# A nanobody interface with BamC

The target was outer membrane protein assembly factor BamC from *Kangiella koreensis*.

Target sequence: CSWFSAKDGTEDIDDRYMKSQQDLELQVPPNVKQIEVQDRYRVPEGVIITNRNAKGKALSLDPPQLLLVGGDGVREDSEQSHPTVWVRHQDTPFMNYVSRFMMQKNIPVISSTEKQISSDWISDEDEDIFSQYIGSYNLDGQRHKVTLEIIGQNANEVAVQARNTQSQRLVDDKWVTMNTSKTVASQFLNAFLGFYDTERTKEARERILEEGTINVSLGTNSQGQIALIAERDLIAIWEHLPSVLEDLNLSVSDRDQSAGIYYFNVKEPETGFWAWLWGNDETNAKVDMEPGDYQIHLAATTYGVSMTFKDEEGNLLDSNLVTKIYPEFAASFKSRGK

Starting nanobody, numbered sequentially along the chain: QVQLVESGGGLVQAGGSLRLSCAASGFTFSSYIMAWFRRAPGKEREFVAAISWSGRTTFYTDSVKGRFTISRDHAKNTVSLQMNSLRPEDTAVYYCAADSTGYYFDYPSRYDYWGQGTRVTVSA

The predicted pose of the binder on its target:
């Protein structure tokens, strides 16, 4: 999942800039509180999908919004003075994901508790961190300290807040204090949310691979387009799809495994008295689609495999049509996993 | 051939200090996270400390925070564990481990390479 962000020119109102305990030099490791990581955590349902507010004109480099998913487990908390998101999560120590993020992205840590992890200085000289994940335009001659904190929790959700706690810019070979930034905090939070989504999907995929049943749901592919989501690996779906199409009286006309595409045909229905008499209408397509040629594009996703339906010209099928054909495809896939 | 060789274990009185070292060879050291695990008699291996490929990010199990320090030296291809204020419950065989992915740094099953272990005994 890819995040887009813009620099926020608005001054940060966080007055902790002067009084932060993080002004201390490196205190790792004597004072680093360990984030306990449990071997058996459960993966809660679904942080997914970038959501973009496209105003279009005068593209603001100041991002007003964090990732929003269509109500499926992540919601922004705009009442907070710092970027904050409520994430659906249960029964797993949430901070395990934050500690994994910090380790995986090689982010220097100055302090860590059960509810908070604070970084040491992050700058553009840290090629392992900044150029890939926090946005390079904020880092030209700058360095920042950021904190991720759980600020609230209910039965099904955890509120995660990012704060930019200290910022400096390089002036004449000396680091000079600058105002902290909600943009830096938002970029950091977005990077974490992308990581979290990836980790949850990997855990869900591993669970799917052990069950054998092929569950298919209606959802979106990595480009936000309507798709069927199969909860198995790509090889399994590729191998089962011809049988699924045959179950639905659809004909595979071609396939391109390197591109992940199946081509299939929906035949003209046979109708009338003679078709009824000889049983020829029993070979008609079992899905409500217009006769013609179609494509299914398979891609691995964070949740399994997406199946995106397109017409002969490669245009996306209407979402109403995909919704109408989904139950028959899902039923056929489910019978295959046995 | 990949090798991780631990050294520095031994017998020490409670309150004392030891420094464990792990020499790595046979792989690109800077591309791996490094960790220490330990196994007390009759128990499973447990996570002690981990350090990122650059050395900037460290994590420790709660029972050793403030007493143990993990570090790495890219010039010597070594990872070290400075153990201060040792307690009898720190008695264990300590293992050095390396992992290229970093995803589950606290899970022993995720580590690609392991040393043979060095025994630390802390007497009361």
């Amino acid at each position: 999942c890819s995040w887009f962000s813009a620099k926020d020119g608005t001054e940060d109102i966080d007055d902790r800039y002067m009084k932060s305990q993080q002004d201390l030099e490196l205190q790792v490791p004597p004072n680093v509180k360990q984030i306990e990581v449990q071997d058996r955590y459960r993966v809660p349902e679904g942080v997914i999908i970038t959501n973009r507010n496209a105003k279009g004109k005068a593209l603001s480099l100041d991002p007003p919004q964090l990732l929003l998913v269509g109500g499926d487990g992540v919601r922004e908390d705009s009442e907070q003075s710092h970027p904050t998101v409520w994430v659906r999560h249960q029964d797993t120590p949430f901070m395990n994901y934050v500690s994994r993020f910090m380790m995986q992205k090689n982010i220097p840590v100055i302090s860590s508790t059960e509810k908070q992890i604070s970084s040491d200085w992050i700058s553009d000289e840290d090629e392992d961190i900044f150029s890939q994940y926090i946005g390079s335009y904020n880092l030209d001659g700058q360095r920042h300290k950021v904190t991720l904190e759980i600020i609230g929790q209910n039965a099904n959700e955890v509120a995660v807040q990012a704060r930019n706690t200290q910022s400096q810019r390089l002036v004449d070979d000396k680091w000079v204090t600058m105002n902290t930034s909600k943009t830096v905090a938002s970029q950091f939070l977005n990077a974490f949310l992308g990581f979290y989504d990836t980790e949850r999907t990997k855990e869900a995929r591993e669970r799917i691979l052990e069950e054998g049943t092929i569950n298919v749901s209606l959802g979106t592919n990595s480009q936000g387009q309507i798709a069927l989501i199969a909860e198995r690996d790509l090889i399994a779906i590729w191998e089962h799809l011809p049988s699924v199409l045959e179950d639905l009286n659809l004909s595979v006309s071609d396939r391109d495994q390197s591109a992940g595409i199946y081509y299939f045909n929906v035949k003209e229905p046979e109708t009338g008295f003679w078709a009824w008499l000889w049983g020829n209408d029993e070979t008609n397509a079992k899905v409500d689609m217009e006769p013609g040629d179609y494509q299914i594009h398979l891609a691995a996703t964070t949740y399994g495999v997406s199946m995106t339906f397109k017409d002969e010209e490669g245009n996306l099928l209407d979402s109403n049509l995909v919704t109408k054909i989904y139950p028959e495809f899902a039923a056929s896939f489910k019978s295959r996993g046995k | 051939q990949v090798q991780l060789v631990e050294s520095g274990g031994g017998l020490v009185q409670a309150g004392g200090s030891l420094r464990l070292s792990c020499a790595a060879s046979g792989f690109t050291f800077s591309s791996y996270i490094m960790a220490w695990f330990r196994r007390a008699p009759g128990k499973e291996r447990e996570f002690v400390a981990a350090i990122s490929w650059s050395g900037r990010t460290t994590f420790y199990t709660d029972s050793v925070k403030g007493r143990f320090t993990i570090s790495r030296d890219h010039a010597k291809n070594t990872v070290s564990l400075q153990m201060n204020s040792l307690r009898p419950e720190d008695t264990a065989v300590y293992y050095c481990a390396a992992d290229s992915t970093g995803y589950y740094f606290d899970y022993p099953s995720r580590y690609d390479y392991w040393g043979q272990g060095t025994r630390v005994t802390v007497s009361a």

All structures and effects on binding are a prediction model's plausible estimates, and none was measured.

## CDR1 and CDR3

The first variant, I33V/A35S, made about no difference to predicted complex formation. Both edits lay in the binder's CDR1, where Ile33 had only grazed target Met103 and Ala35 had lacked a consistent partner. The variant could not be placed reliably on the target, so its contacts were unknown. The starting design remained the parent sequence, on which the next edits were made.

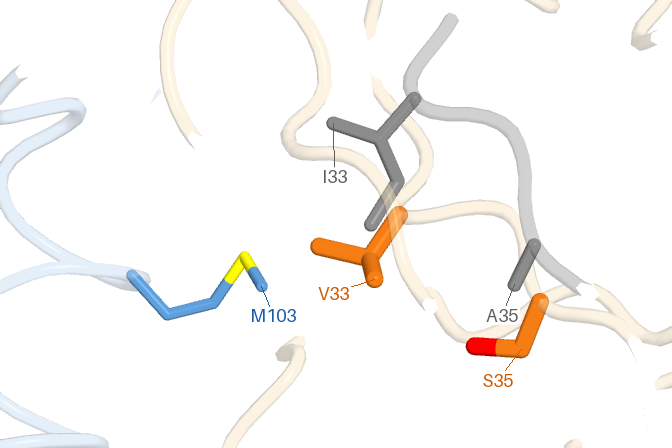
I33V/A35S beside target Met103, with old side chains in gray, new ones in orange and target residues in blue. Only one of the repeated predictions is pictured each time, with dashes for its possible hydrogen bonds; the text counts only contacts that most of the models share.

The I33V/D106L edits boosted predicted affinity. In the binder's CDR3, Asp106 had made no lasting contact, whereas Leu106 rested against Asn96 in a target helix. Binder Val33 found no regular partner. The nanobody also shifted: its Phe59 reached target Val109, its Lys65 hydrogen-bonded to the backbone of target Ser112, and its Thr101 backbone bonded to target Gln104. Leucine may have helped by supplying an uncharged packing surface, although neither edit was tested alone. Both entered the parent sequence.

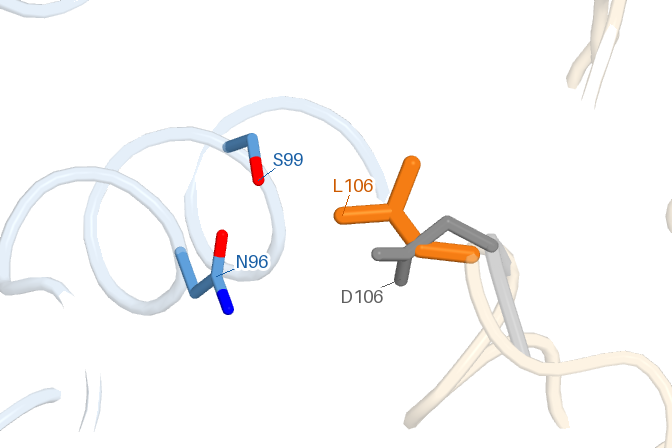
D106L near target Asn96 and Ser99, with the old binder overlaid on the new pose.

Edited by T101Y/L106D, the binder was expected to bind less strongly. These CDR3 edits replaced the threonine whose backbone had bonded to target Gln104 and the leucine that had lain against target Asn96. Losing that packing might have mattered, but no dependable binding geometry emerged to support the idea. The parent sequence was kept.

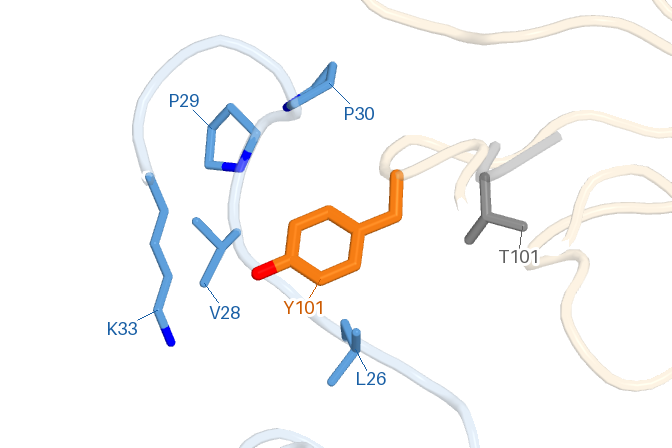
T101Y with target Leu26, Val28, Pro29, Pro30 and Lys33.

## CDR2 and the CDR3 contacts with target Asn96 and Gln104

For I51H/G55F/G102V, the predicted consequence was a large loss in binding. In the binder's CDR2, Ile51 had brushed target Met103 and Gly55 had made no stable contact, while in CDR3 the Gly102 backbone had hydrogen-bonded to target Gln104. The variant's placement was uncertain. Glycine permits backbone angles that other residues resist, so replacing it could have distorted either loop, though the histidine might also have been responsible. The edits were discarded.

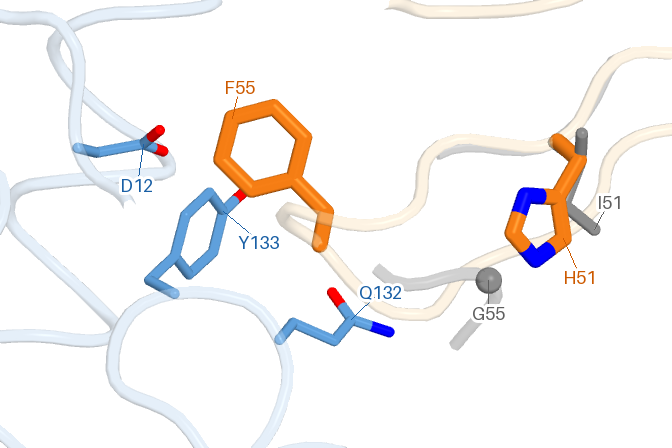
G55F and I51H with target Asp12, Gln132 and Tyr133, the old binder superposed on the new pose.

The L106E edit compromised predicted affinity. Where binder Leu106 had packed against target Asn96, glutamate made only glancing contact. The nanobody moved, bringing its Val33 onto target Met103, but its Phe59 left target Val109 and its Thr101 and Gly102 backbones lost their hydrogen bonds to target Gln104. This single edit suggested that, in this version of CDR3, leucine seated the loop better than a long, charged side chain did. Leu106 stayed in the parent sequence.

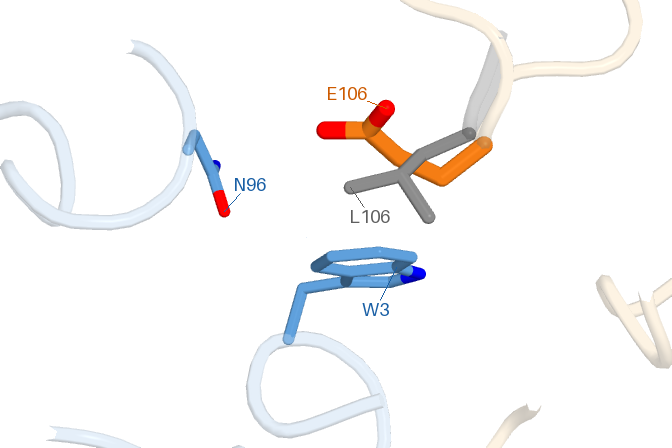
L106E near target Trp3 and Asn96, with the old binder overlaid on the new pose.

With S52Y/G55Q/T58E/T101Q, the binder was predicted to bind far less strongly. Its Ser52 had hydrogen-bonded to target Asn106, its Thr58 had skimmed target Val109, and its Thr101 backbone had bonded to target Gln104. Binder Gly55 had lacked a partner. Tyrosine could hardly have put its hydroxyl where the short serine did, but with several edits and no trustworthy placement, the cause remained open. None was carried forward.

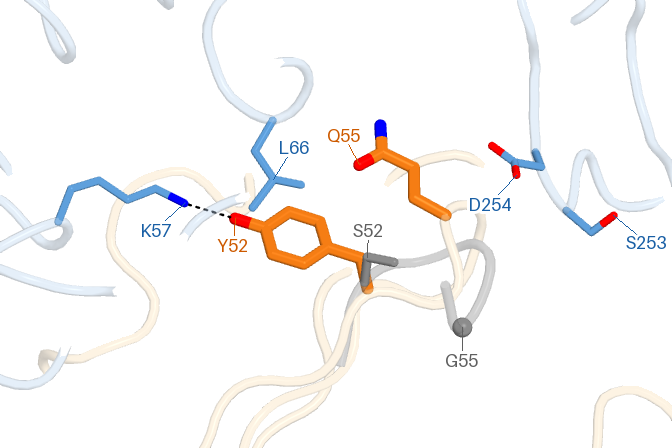
S52Y and G55Q with target Lys57, Leu66, Ser253 and Asp254, the old binder superposed on the new pose.

## CDR1 and the CDR3 face toward the target helices

S31Y/T101Y/L106D/Y107T brought a gain in predicted complex formation. Binder Tyr101 hydrogen-bonded to target Glu199 and Lys202, replacing threonine's backbone bond to target Gln104. Binder Asp106 exchanged leucine's packing on target Asn96 for a salt bridge with target Arg100. Binder Thr107 gave up tyrosine's hydrogen bond to target Asn96 and just reached the same arginine, while binder position 31 stayed unengaged. As the pose shifted, binder Tyr103 left target Gln104 for target Arg100 and Phe195.

T101Y/L106D alone had weakened predicted binding in the same parent sequence, so S31Y, Y107T or both changed the result. Perhaps the smaller residue at 107 let CDR3 settle differently. All four edits were carried forward.

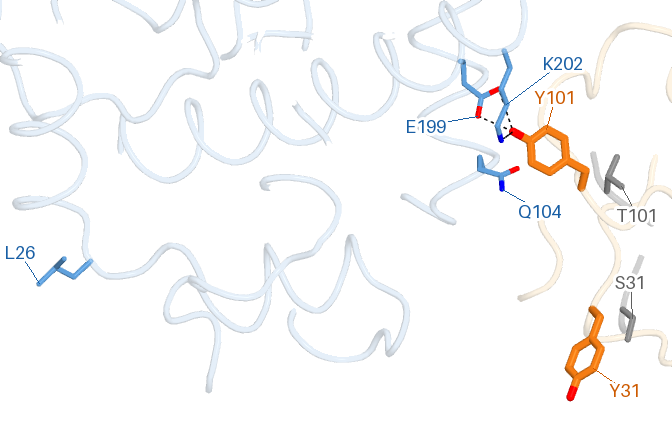
T101Y and S31Y with target Leu26, Gln104, Glu199 and Lys202.

The Y31D/V33I/Y101T edits lowered modelled affinity. Unlike the tyrosine before it, binder Asp31 engaged the target, lying against Phe4 and forming a salt bridge with Lys7. However, binder Ile33 only grazed target Met103, on which valine had packed. Binder Thr101 lost tyrosine's bonds to target Glu199 and Lys202, merely brushing target Trp3, Phe4 and Gln104. CDR2 also lost packing on target Asn106 and Ile107. New contacts near the target's N-terminus apparently did not repay losses at the main site, and the parent sequence stood.

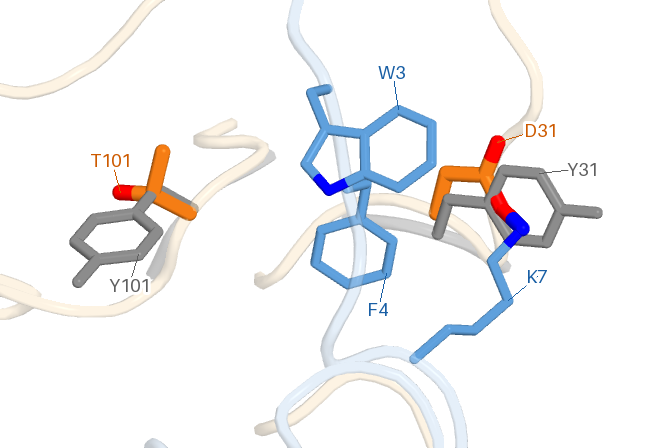
Y101T and Y31D near target Trp3, Phe4 and Lys7, with the old binder overlaid on the new pose.

Edited by Y31S/S100R, the binder was expected to bind far more strongly. Neither position, in CDR1 and CDR3 respectively, held a steady target contact before or after. Elsewhere, binder Tyr103 gained packing on target Met103 and Gln104 and a hydrogen bond to target Glu199, while binder Tyr101 and Tyr104 lost their respective bonds to target Lys202 and Glu203. An indirect effect on loop shape was plausible, but the contacts did not clearly explain so large a gain or assign it to either edit. This variant became the parent sequence.

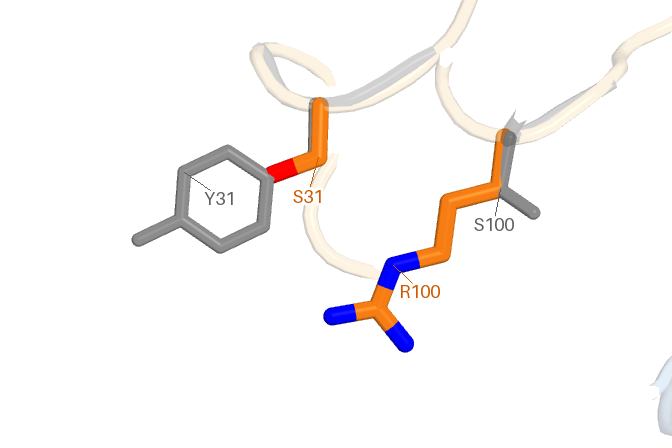
Y31S/S100R, with the old binder superposed on the new pose and no target residue near enough to draw.

For S31D, predicted complex formation was about unchanged. Like serine, aspartate at this CDR1 position had no regular partner, which probably explained the tolerance. Other contacts changed with little net effect: binder Asp99 gained a salt bridge with target Arg40, and binder Arg56 lost its packing on target Pro108. The edit was not retained.

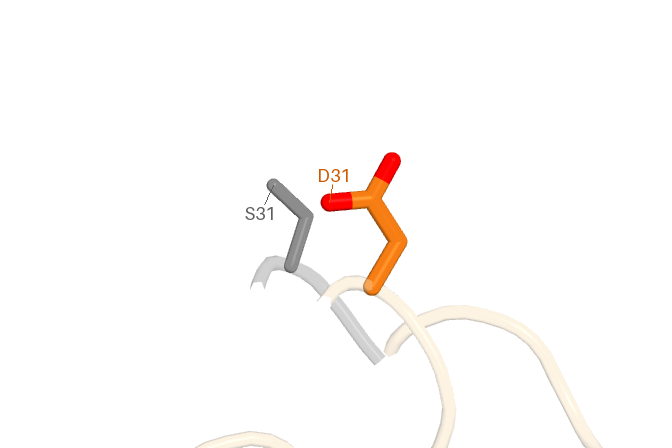
S31D, with no target residue close enough to show.

## Around target Arg100 and Met103, and the CDR1 edge

The R100S/Y103W edits reduced computed affinity. Binder position 100 lacked a lasting contact with either side chain. Binder Trp103 preserved tyrosine's packing on target Arg100, Met103, Gln104 and Phe195, but lost its packing and hydrogen bond with target Glu199. The pose shifted, adding a hydrogen bond from binder Tyr104 to target Glu203 and a salt bridge from binder Arg110 to target Glu206. The missing tyrosine hydroxyl offered one explanation, and removal of the binder's arginine another. Neither edit was kept.

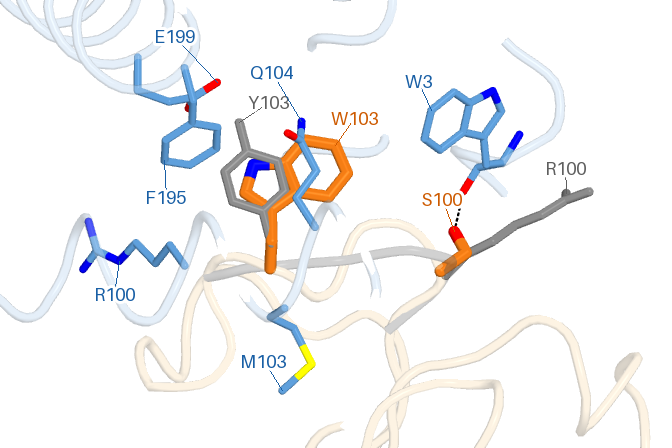
Y103W and R100S with target Trp3, Arg100, Met103, Gln104, Phe195 and Glu199, the old binder overlaid on the new pose.

With R100S/T107R, the binder was predicted to bind much less strongly. Its position 100 again had no steady partner. Binder Thr107 had lightly touched target Arg100, and Arg107 now put another positive charge beside that residue. Binder Tyr103 lost packing on target Arg100 and Met103, as did binder Tyr104 on target Glu199. Repulsion may have unsettled these aromatic contacts, although R100S could have contributed. The parent sequence was unchanged.

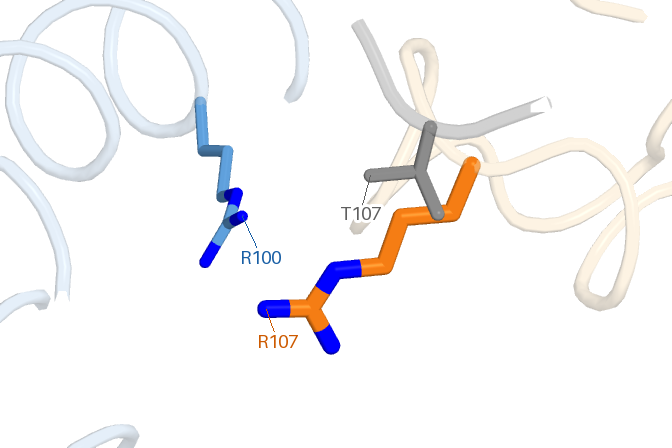
T107R beside target Arg100.

The predicted consequence of T57V/T107Y was a large loss in binding. In the binder's CDR2, Thr57 had nestled against target Met103 and Ile107 and hydrogen-bonded to the latter's backbone. Valine has a similar shape but no hydroxyl for such a bond. Tyrosine, meanwhile, restored bulk where binder Thr107 had just reached target Arg100. Either could have hurt in this background, and the modelled placement was too uncertain to distinguish them. Both were dropped.

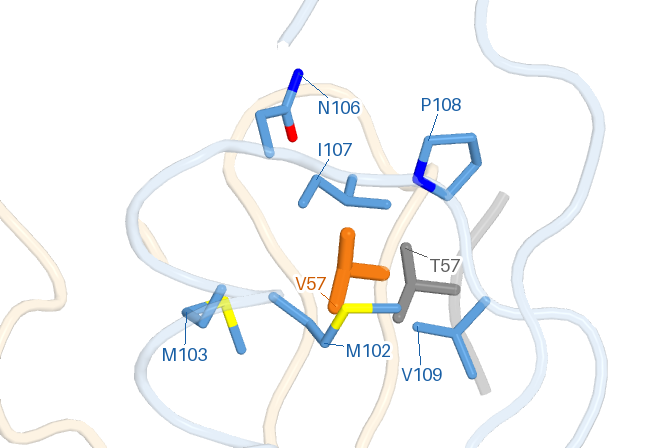
T57V with target Met102, Met103, Asn106, Ile107, Pro108 and Val109.

The S31N edit left predicted affinity about the same. Neither side chain at this CDR1 position engaged the target consistently. Elsewhere, binder Arg100 gained packing and a hydrogen bond with target Asp8, while binder Tyr103 lost packing on target Arg100. As with S31D, a small polar replacement seemed to matter little, and Ser31 was retained.

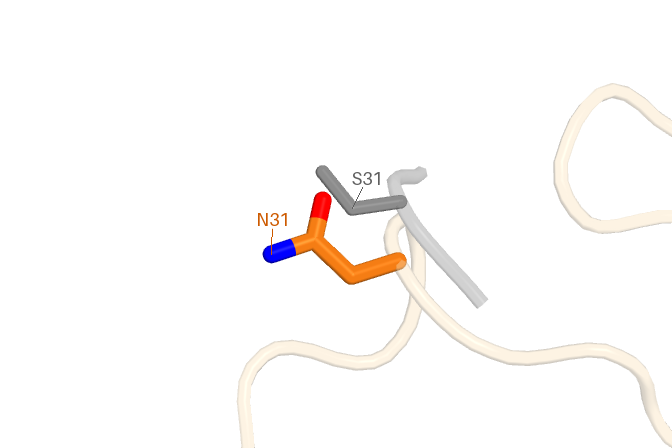
S31N, with no target residue within drawing distance.

## The whole interface

The best design was the variant produced by Y31S/S100R, which differed from the start by I33V/S100R/T101Y/Y107T. Its predicted binding was far better than the starting nanobody's, and its interface was modelled with moderate confidence.

Final sequence: QVQLVESGGGLVQAGGSLRLSCAASGFTFSSYVMAWFRRAPGKEREFVAAISWSGRTTFYTDSVKGRFTISRDHAKNTVSLQMNSLRPEDTAVYYCAADRYGYYFDTPSRYDYWGQGTRVTVSA

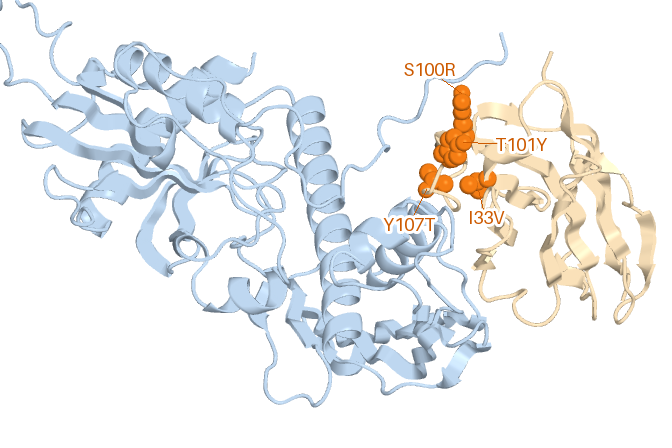
The final complex, with the target in pale blue, the binder in pale orange and the side chains changed by I33V/S100R/T101Y/Y107T as orange spheres.

The predictions favored an aromatic CDR3 against the target's helices. Binder Tyr103 and Tyr104 combined ring packing with hydrogen bonds to target Glu199, while binder Phe105 covered target Ser99, Arg100 and Met103. Binder Asp106 paired with target Arg100 when accompanied by a small Thr107, although leucine had served at 106 in the earlier loop. Binder Arg100 and Tyr101 belonged to the best combination without steady contacts in the final model.

In CDR2, the favored design kept small hydroxyl side chains: Ser52 and Ser54 for target Asn106, and Thr57 for the backbone of target Ile107. Binder Trp53 lay against target Asn106, and binder Arg56 paired with target Asp126. Binder Phe59 and Val33 supplied nonpolar packing around target Met103. Several of these positions were never varied, so their importance was inferred from contacts alone. Binder position 31 accepted serine, aspartate or asparagine.

The predictions disfavored glutamate in place of binder Leu106. They also disfavored combinations that put positive charge beside target Arg100, removed the hydroxyl of binder Thr57 or Tyr103, or enlarged binder Ser52, Gly55 or Gly102.